# Side-chain replacements in a minibinder against a PemK/MazF toxin

An arginine projects from a short helix of the target, a PemK/MazF family toxin from a type II toxin-antitoxin system. It places a positive charge between a hydrophobic patch and a loop bearing a histidine and another arginine. An 80-residue minibinder is modelled against this surface. Nothing here has been measured, and all structures and outcomes are computed predictions.

Target sequence: MTSPQRGEIWYTKLPTDPPEKGKRPVVIVSVNARNNHPRADTVLVVPLSTSVYKSEVPTHVLLESGQTGLRERSVAKAEDVSAIRKSYLDPARERLRMLSSSQVCELARKVELAMGCLP

Starting binder sequence: MEKIEEIEPIPDLKLSFQVLQFVKEKMPEKGIENGTADLSLIKVNGEDYLHIDVFSEKGVMEFALHLKTGELKVLSEEPA

Predicted complex (target, then binder):
Amino acid sequence: MTSPQRGEIWYTKLPTDPPEKGKRPVVIVSVNARNNHPRADTVLVVPLSTSVYKSEVPTHVLLESGQTGLRERSVAKAEDVSAIRKSYLDPARERLRMLSSSQVCELARKVELAMGCLP
Amino acid sequence: MEKIEEIEPIPDLKLSFQVLQFVKEKMPEKGIENGTADLSLIKVNGEDYLHIDVFSEKGVMEFALHLKTGELKVLSEEPA
């Protein structure tokens, strides 16, 4: 039984999604010290959306299908970062890619931007 | 070992990031990088503390912030 690892894409139902919406892809952004630790019941995730608009949103990170292994380009919406119970996550299907360390670090900086913690 | 009498989790993600930033500024020698924090309100010997469980690249650390005095102390450290 494997804990979700930073940069992986997993599936979950977000608390803010309407009841009829199915599970959607999320990127694990919390550090593995948290992801692997028995005292931490949750991990931090950022949802991916295929609703890619032309406007540039400072907390969004555009990900191409080749970077994620998803069929369509996606946007990671850092402002929608959520704490999700590890048990609520479904593993990604085969062919999805793990985000690179630099991609995850960029996304983590956008999370900090969305939280107002950057100087 | 001090005995924790009461535990009330605080699930506020924004507050967790703000408190983590405070800990990083108060104890820069700990070198906390790329971390997350879990917060709880706890009571120890009748006094109120904020329990701060920090998960970072440097390891896992626990802190207690005395809510009346503002004193921050380290409860435990685990290396990564």

The binder's first helix presents Leu13, Lys14 and Phe17 to the patch around target Leu44 and Met115. On the binder's sheet, Thr36 and Asp38 engage the helical arginine, target Arg34, while Asp53 and Glu78 pair with target Arg39, and Phe55 and Val60 rest against target His37. Each variant carries replacements in the binder and is compared with the current lead, initially the starting design.

## The helix and sheet faces

After L13M and F55L, the predicted affinity for the target is far lower. In the lead, binder Leu13 lies against target Leu44, Val81, Ser82 and Met115, and binder Phe55, on strand 3, covers target Ala33, Arg34, His37 and Ala40. The variant cannot be placed reliably on the target. Both replacements remain hydrophobic, which suggests that shape matters at one or both positions.

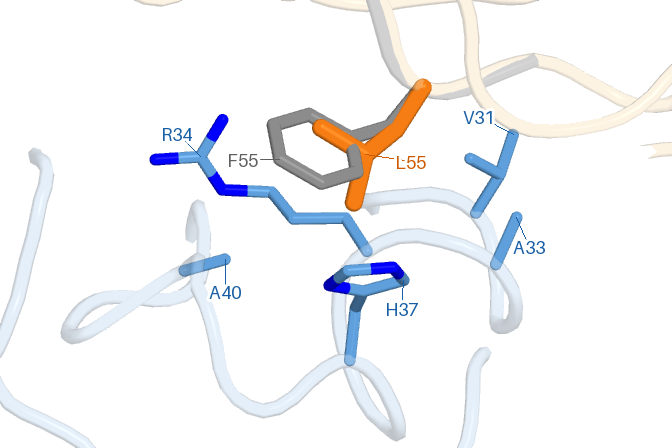
F55L is overlaid on the earlier design's pose, with the old side chain gray, the new one orange, and target Val31, Ala33, Arg34, His37 and Ala40 blue. Each close-up shows one of several predicted models, with close polar atoms joined by dashes; some don't hold up in repeat predictions, and the text doesn't count them.

For F17K with G59K, the prediction is a large setback. Binder Phe17 normally nestles among target Leu44, Val111 and Met115, whereas binder Gly59, on strand 4, makes no lasting contact. No dependable binding mode emerges. Burying a charge in the hydrophobic patch is a plausible cause, although losing the glycine could also strain the sheet.

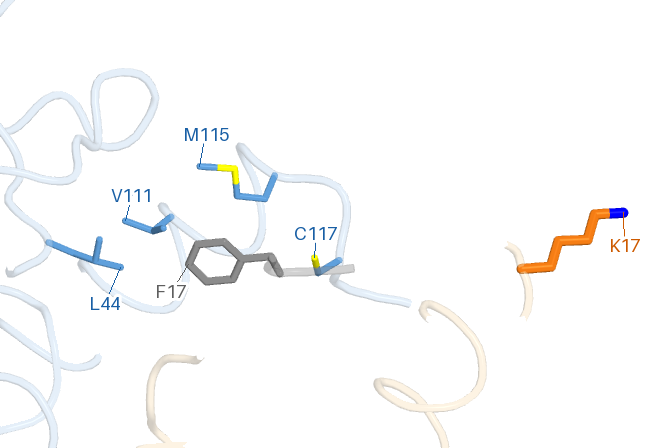
F17K is overlaid on the earlier design's pose, beside target Leu44, Val111, Met115 and Cys117.

A37I with E62Y is likely, relative to the current lead, to be highly detrimental to binding. Binder Ala37, on strand 2, only grazes target Arg34, as binder Glu62, on strand 4, does target Arg39. With the larger side chains the arrangement of the complex becomes uncertain, perhaps through crowding or the loss of a negative charge near the arginines.

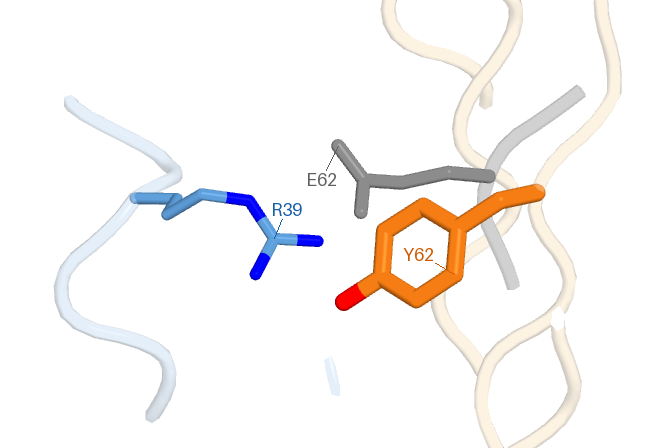
E62Y is overlaid on the earlier design's pose, beside target Arg39.

As a result of F55Y and V60P, much predicted affinity is lost. The lead's Phe55 and Val60 both lean on target His37, but the variant finds no convincing position. Tyrosine adds a hydroxyl to a closely surrounded ring, and proline removes a backbone hydrogen-bond donor from strand 4. Either could be responsible.

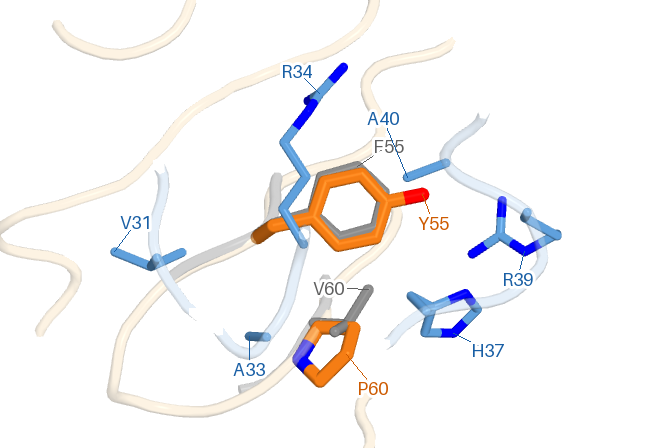
F55Y and V60P are shown with target Val31, Ala33, Arg34, His37, Arg39 and Ala40.

After E57R and E62D, the modelled affinity is lower. In a binder loop, Glu57 skims target Arg6, and its replacement skims target Val31 instead. Binder Asp62 turns a marginal contact with target Arg39 into a salt bridge, while binder Phe55 parts from target Ala33. The new bridge apparently fails to offset the other changes, which include placing a positive charge near an arginine.

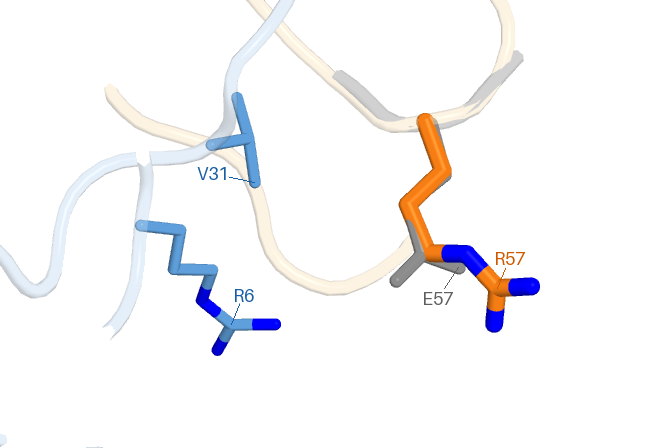
E57R is shown with target Arg6 and Val31.

For F17Y with F55M, the computed result is a severe setback. The lead sets Phe17 against target Leu44, Val111 and Met115, and Phe55 against the surface around target Arg34. The variant's placement is too uncertain to assign contacts. A hydroxyl in a nonpolar patch or the loss of a flat ring might explain this, and the starting design remains the lead.

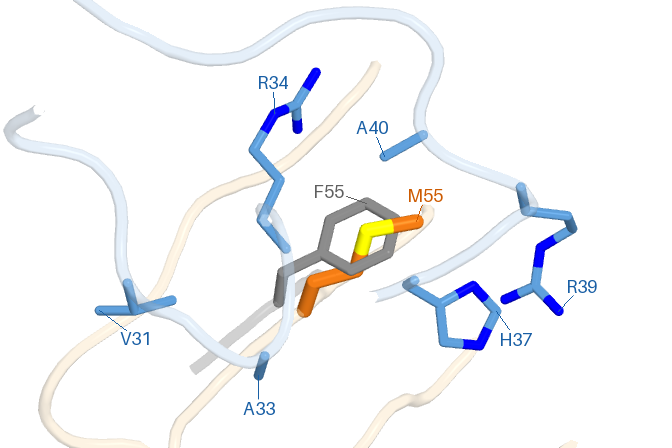
F55M is shown with target Val31, Ala33, Arg34, His37, Arg39 and Ala40.

## The periphery and the second strand

K26E with K30Y is predicted, relative to the current lead, to benefit binding. Binder position 26 lies in helix 1 and position 30 in a loop, and neither keeps contact with the target before or after the change. Removing positive charge might suit an arginine-rich site, but the contacts offer no explanation. Both replacements are carried forward.

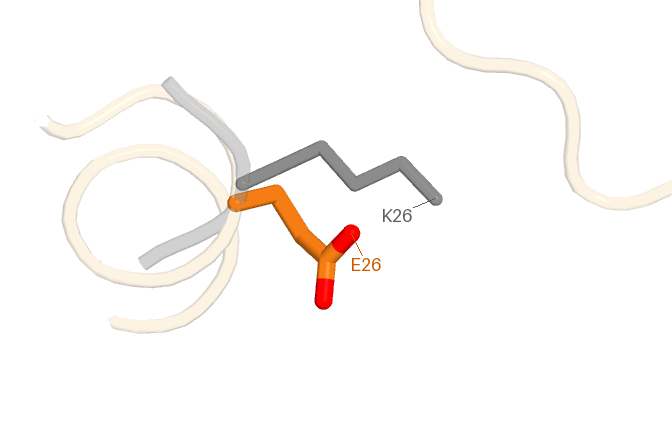
K26E is shown, with no target residue near enough to draw.

As a result of I7R and T36D, predicted affinity is gained. Binder position 7, on strand 1, has no stable contact in either form. On strand 2, binder Thr36 hydrogen-bonds to target Arg34 and rests on target Leu44. The aspartate keeps the leucine contact, lies against the arginine and forms a salt bridge with it. This charge pairing is the likelier source of the gain, though it is not tested alone. Both replacements enter the lead.

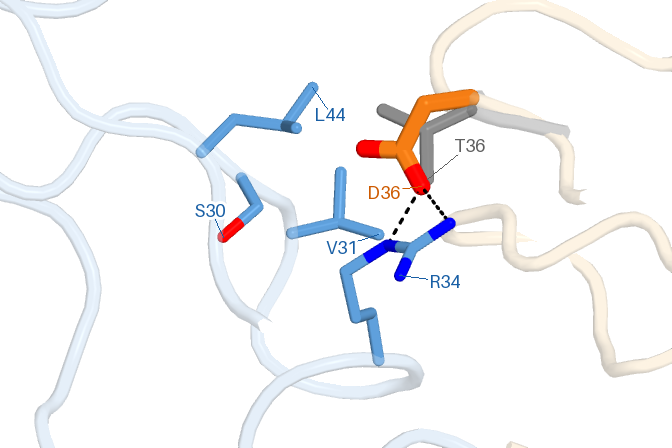
T36D is shown with target Ser30, Val31, Arg34 and Leu44.

After I42V and N45K, the expected affinity is about the same. These binder positions, on strand 2 and in a loop, form no persistent contacts in either design. Elsewhere, binder Glu62 gains a salt bridge with target Arg39, so an added ion pair need not bring a better prediction. Neither replacement is kept.

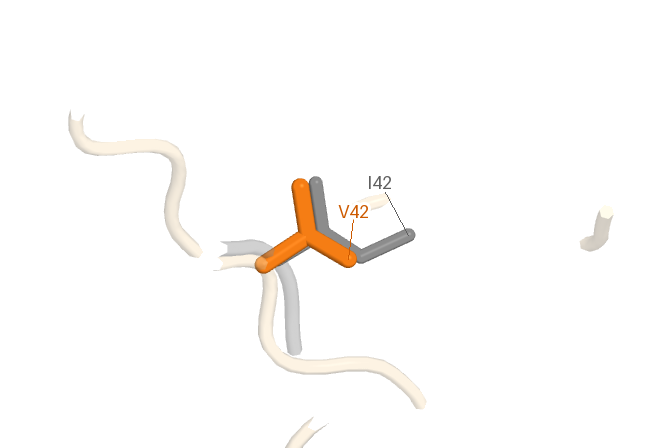
I42V is shown, with no target residue close enough to include.

For D36W with E62V, the prediction is a major setback. The variant removes the binder's Asp36, which pairs with target Arg34, and its Glu62, at the fringe of target Arg39. No well-defined complex results. Lost charge complementarity is a reasonable inference, and the bulky indole may also fit poorly beside target Leu44.

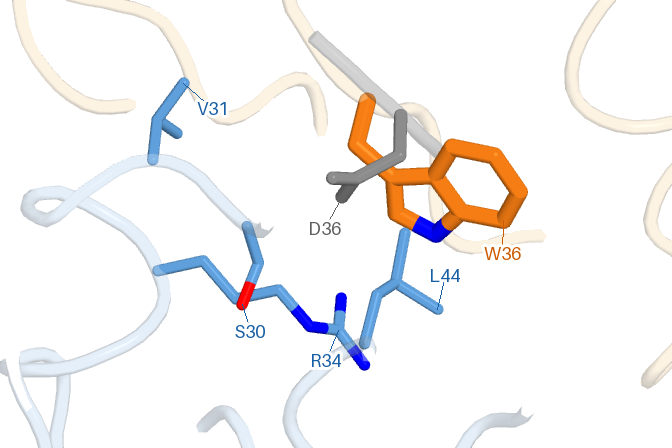
D36W is shown with target Ser30, Val31, Arg34 and Leu44.

D38F with E57S is expected to be strongly detrimental to binding. In the current lead, binder Asp38 on strand 2 forms a salt bridge with target Arg34, and binder Glu57 now forms one with target Arg6. Neither phenylalanine nor serine can supply that charge, which may be why the variant has no reliable placement.

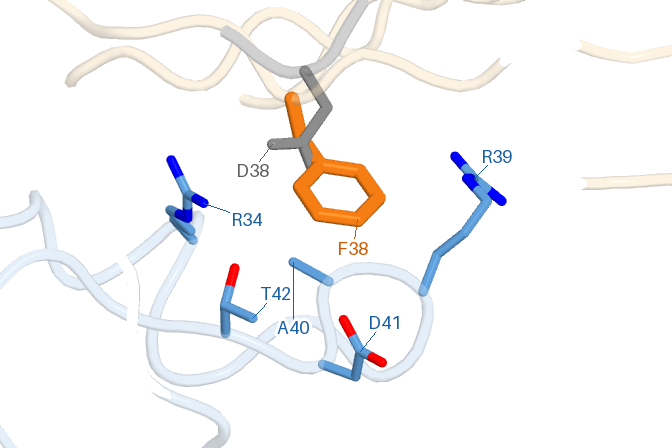
D38F is shown with target Arg34, Arg39, Ala40, Asp41 and Thr42.

## The first helix and the surrounding strands and loops

As a result of Q21I and E62K, a great deal of computed affinity is lost. On binder helix 1, Ile21 settles against target Cys117, which the glutamine only brushed. However, binder Lys62 loses the glutamate's faint contact with target Arg39, and binder Asp53 no longer pairs with that arginine. Binder Phe55 and Glu78 also stop packing against target Ala33 and His37, respectively. The charge reversal may unsettle this whole side of the interface.

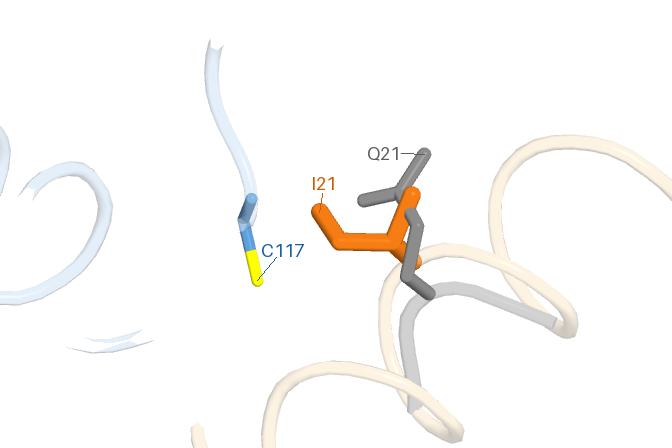
Q21I is shown with target Cys117.

After K3G and N45K, the predicted affinity is essentially unchanged. Both positions lie in binder loops and have no sustained contact with the target, before or after. Binder Glu78 ceases to pack against target His37, apparently at little cost. The lead is retained without these replacements.

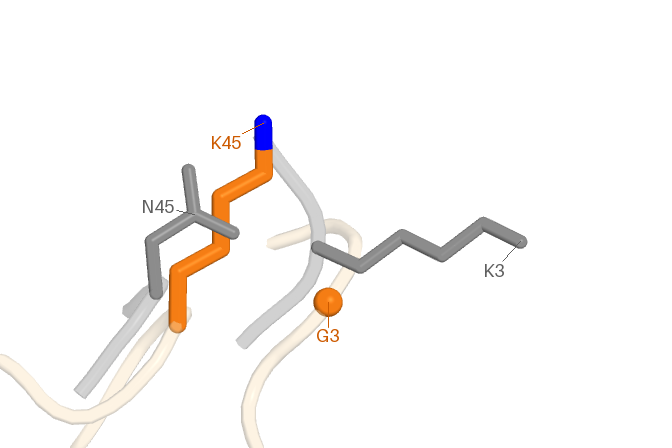
K3G and N45K are shown, with no target residue near enough to draw.

For L13V with D38E, the modelled result is a large setback. Binder Val13 keeps the leucine's contacts, now target Leu44, Val81 and Ser82, and adds target Ala83. Binder Glu38 preserves the bridge to target Arg34 and adds hydrogen bonds to target Thr42 and the backbone of target Asp41 and Thr42. Binder Asp36 also gains a hydrogen bond to the backbone of target Val31. Against this, binder Glu57 loses its bridge to target Arg6, and binder Glu78 its packing against target His37. The contacts do not readily explain so large a decline.

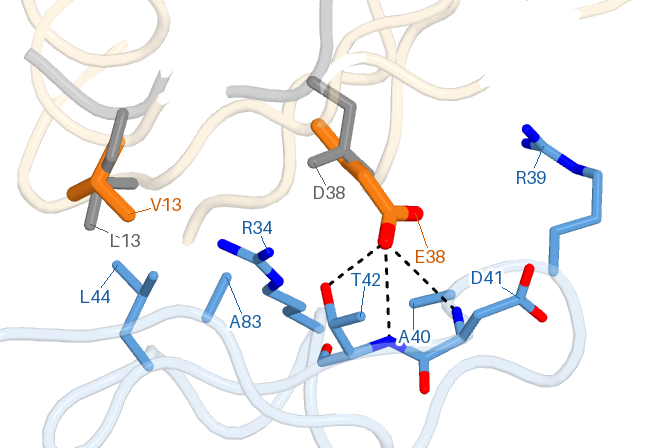
L13V and D38E are shown with target Arg34, Arg39, Ala40, Asp41, Thr42, Leu44 and Ala83.

F17W with D53E is likely, relative to the current lead, to be very detrimental to binding. Binder Trp17 still meets target Val111 and Met115, but gives up target Leu44 for Glu112 and Cys117. On strand 3, binder Glu53 maintains the bridge to target Arg39. Binder Leu13 also leaves target Leu44, and binder Glu78 stops packing against target His37. The larger ring may displace the helix, although the longer acid could contribute.

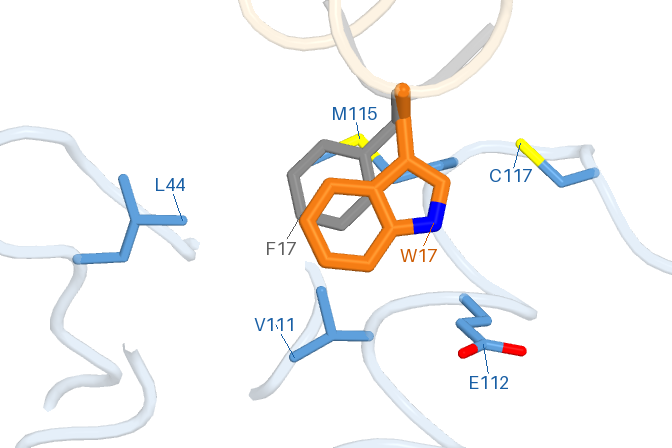
F17W is shown with target Leu44, Val111, Glu112, Met115 and Cys117.

As a result of L13Y and K14R, predicted affinity falls sharply. Binder Arg14 rests on target Met115 as the lysine did. Binder Tyr13 retains target Val81 and reaches Met115, but loses target Leu44 and Ser82, while binder Phe17 separates from target Leu44 and Val111. Tyrosine seems to fit the leucine's space poorly, disturbing its neighbour one helical turn away.

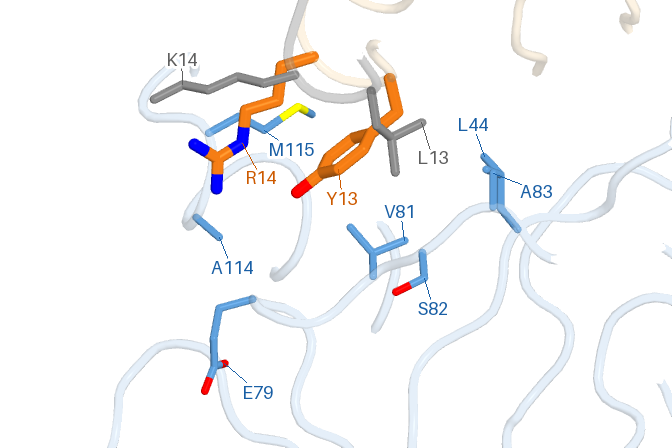
L13Y and K14R are shown with target Leu44, Glu79, Val81, Ser82, Ala83, Ala114 and Met115.

After L13V and D38W, the expected affinity is far lower. Valine shortens the binder side chain facing target Leu44, Val81 and Ser82, and tryptophan replaces an acidic partner of target Arg34. The modelled complex is too uncertain to interpret. Both variants containing L13V fare badly, but both also alter binder Asp38, so the effects cannot be separated.

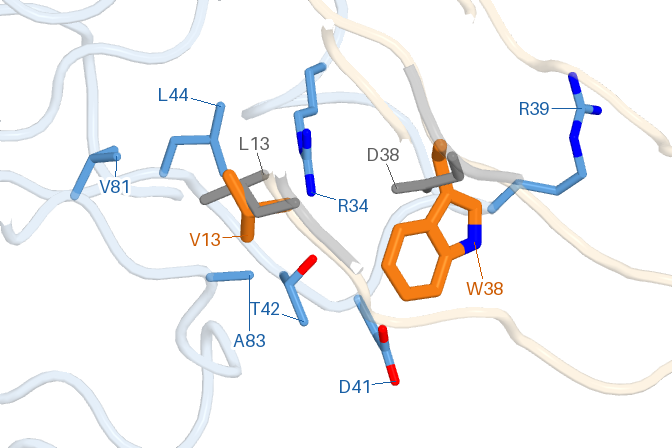
L13V and D38W are shown with target Arg34, Arg39, Asp41, Thr42, Leu44, Val81 and Ala83.

## The interface as a whole

The best design carries I7R, K26E, K30Y and T36D. It is predicted to bind far better than the starting design, and its interface is modelled with confidence.

Final binder sequence: MEKIEEREPIPDLKLSFQVLQFVKEEMPEYGIENGDADLSLIKVNGEDYLHIDVFSEKGVMEFALHLKTGELKVLSEEPA

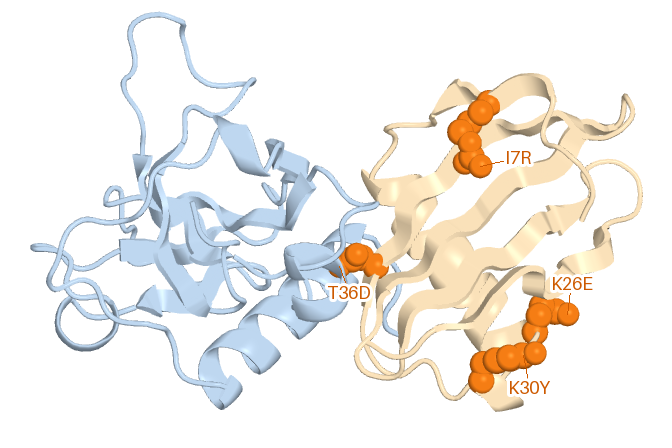
The final complex is shown with the target pale blue, the binder pale orange and the side chains that differ from the start as orange spheres.

The predictions favor a binder that meets the target's arginines with acids. Binder Asp36 and Asp38 pair with target Arg34, binder Asp53 and Glu78 with target Arg39, and binder Glu57 with target Arg6. Binder Glu78 also hydrogen-bonds to target His37. Glutamate appears worth keeping at binder position 62 despite its marginal contact, since every variant that replaces it fares worse. Away from the interface, binder Glu26 and Tyr30 are together preferred to lysines.

The predictions also favor closely fitted hydrophobic side chains: binder Leu13 against target Leu44, Val81 and Ser82, binder Phe17 against target Leu44, Val111 and Met115, and binder Phe55 across target Ala33, Arg34, His37 and Ala40. Binder Lys14 and Val60 extend this packing to target Met115 and His37, respectively.

Because the replacements come in pairs, each single-position preference is an inference. Taken together, the predictions argue against putting positive or bulky nonpolar residues in place of the interface acids, lengthening binder Asp38 or Asp53, or changing the size, shape or polarity of binder Leu13, Phe17 and Phe55.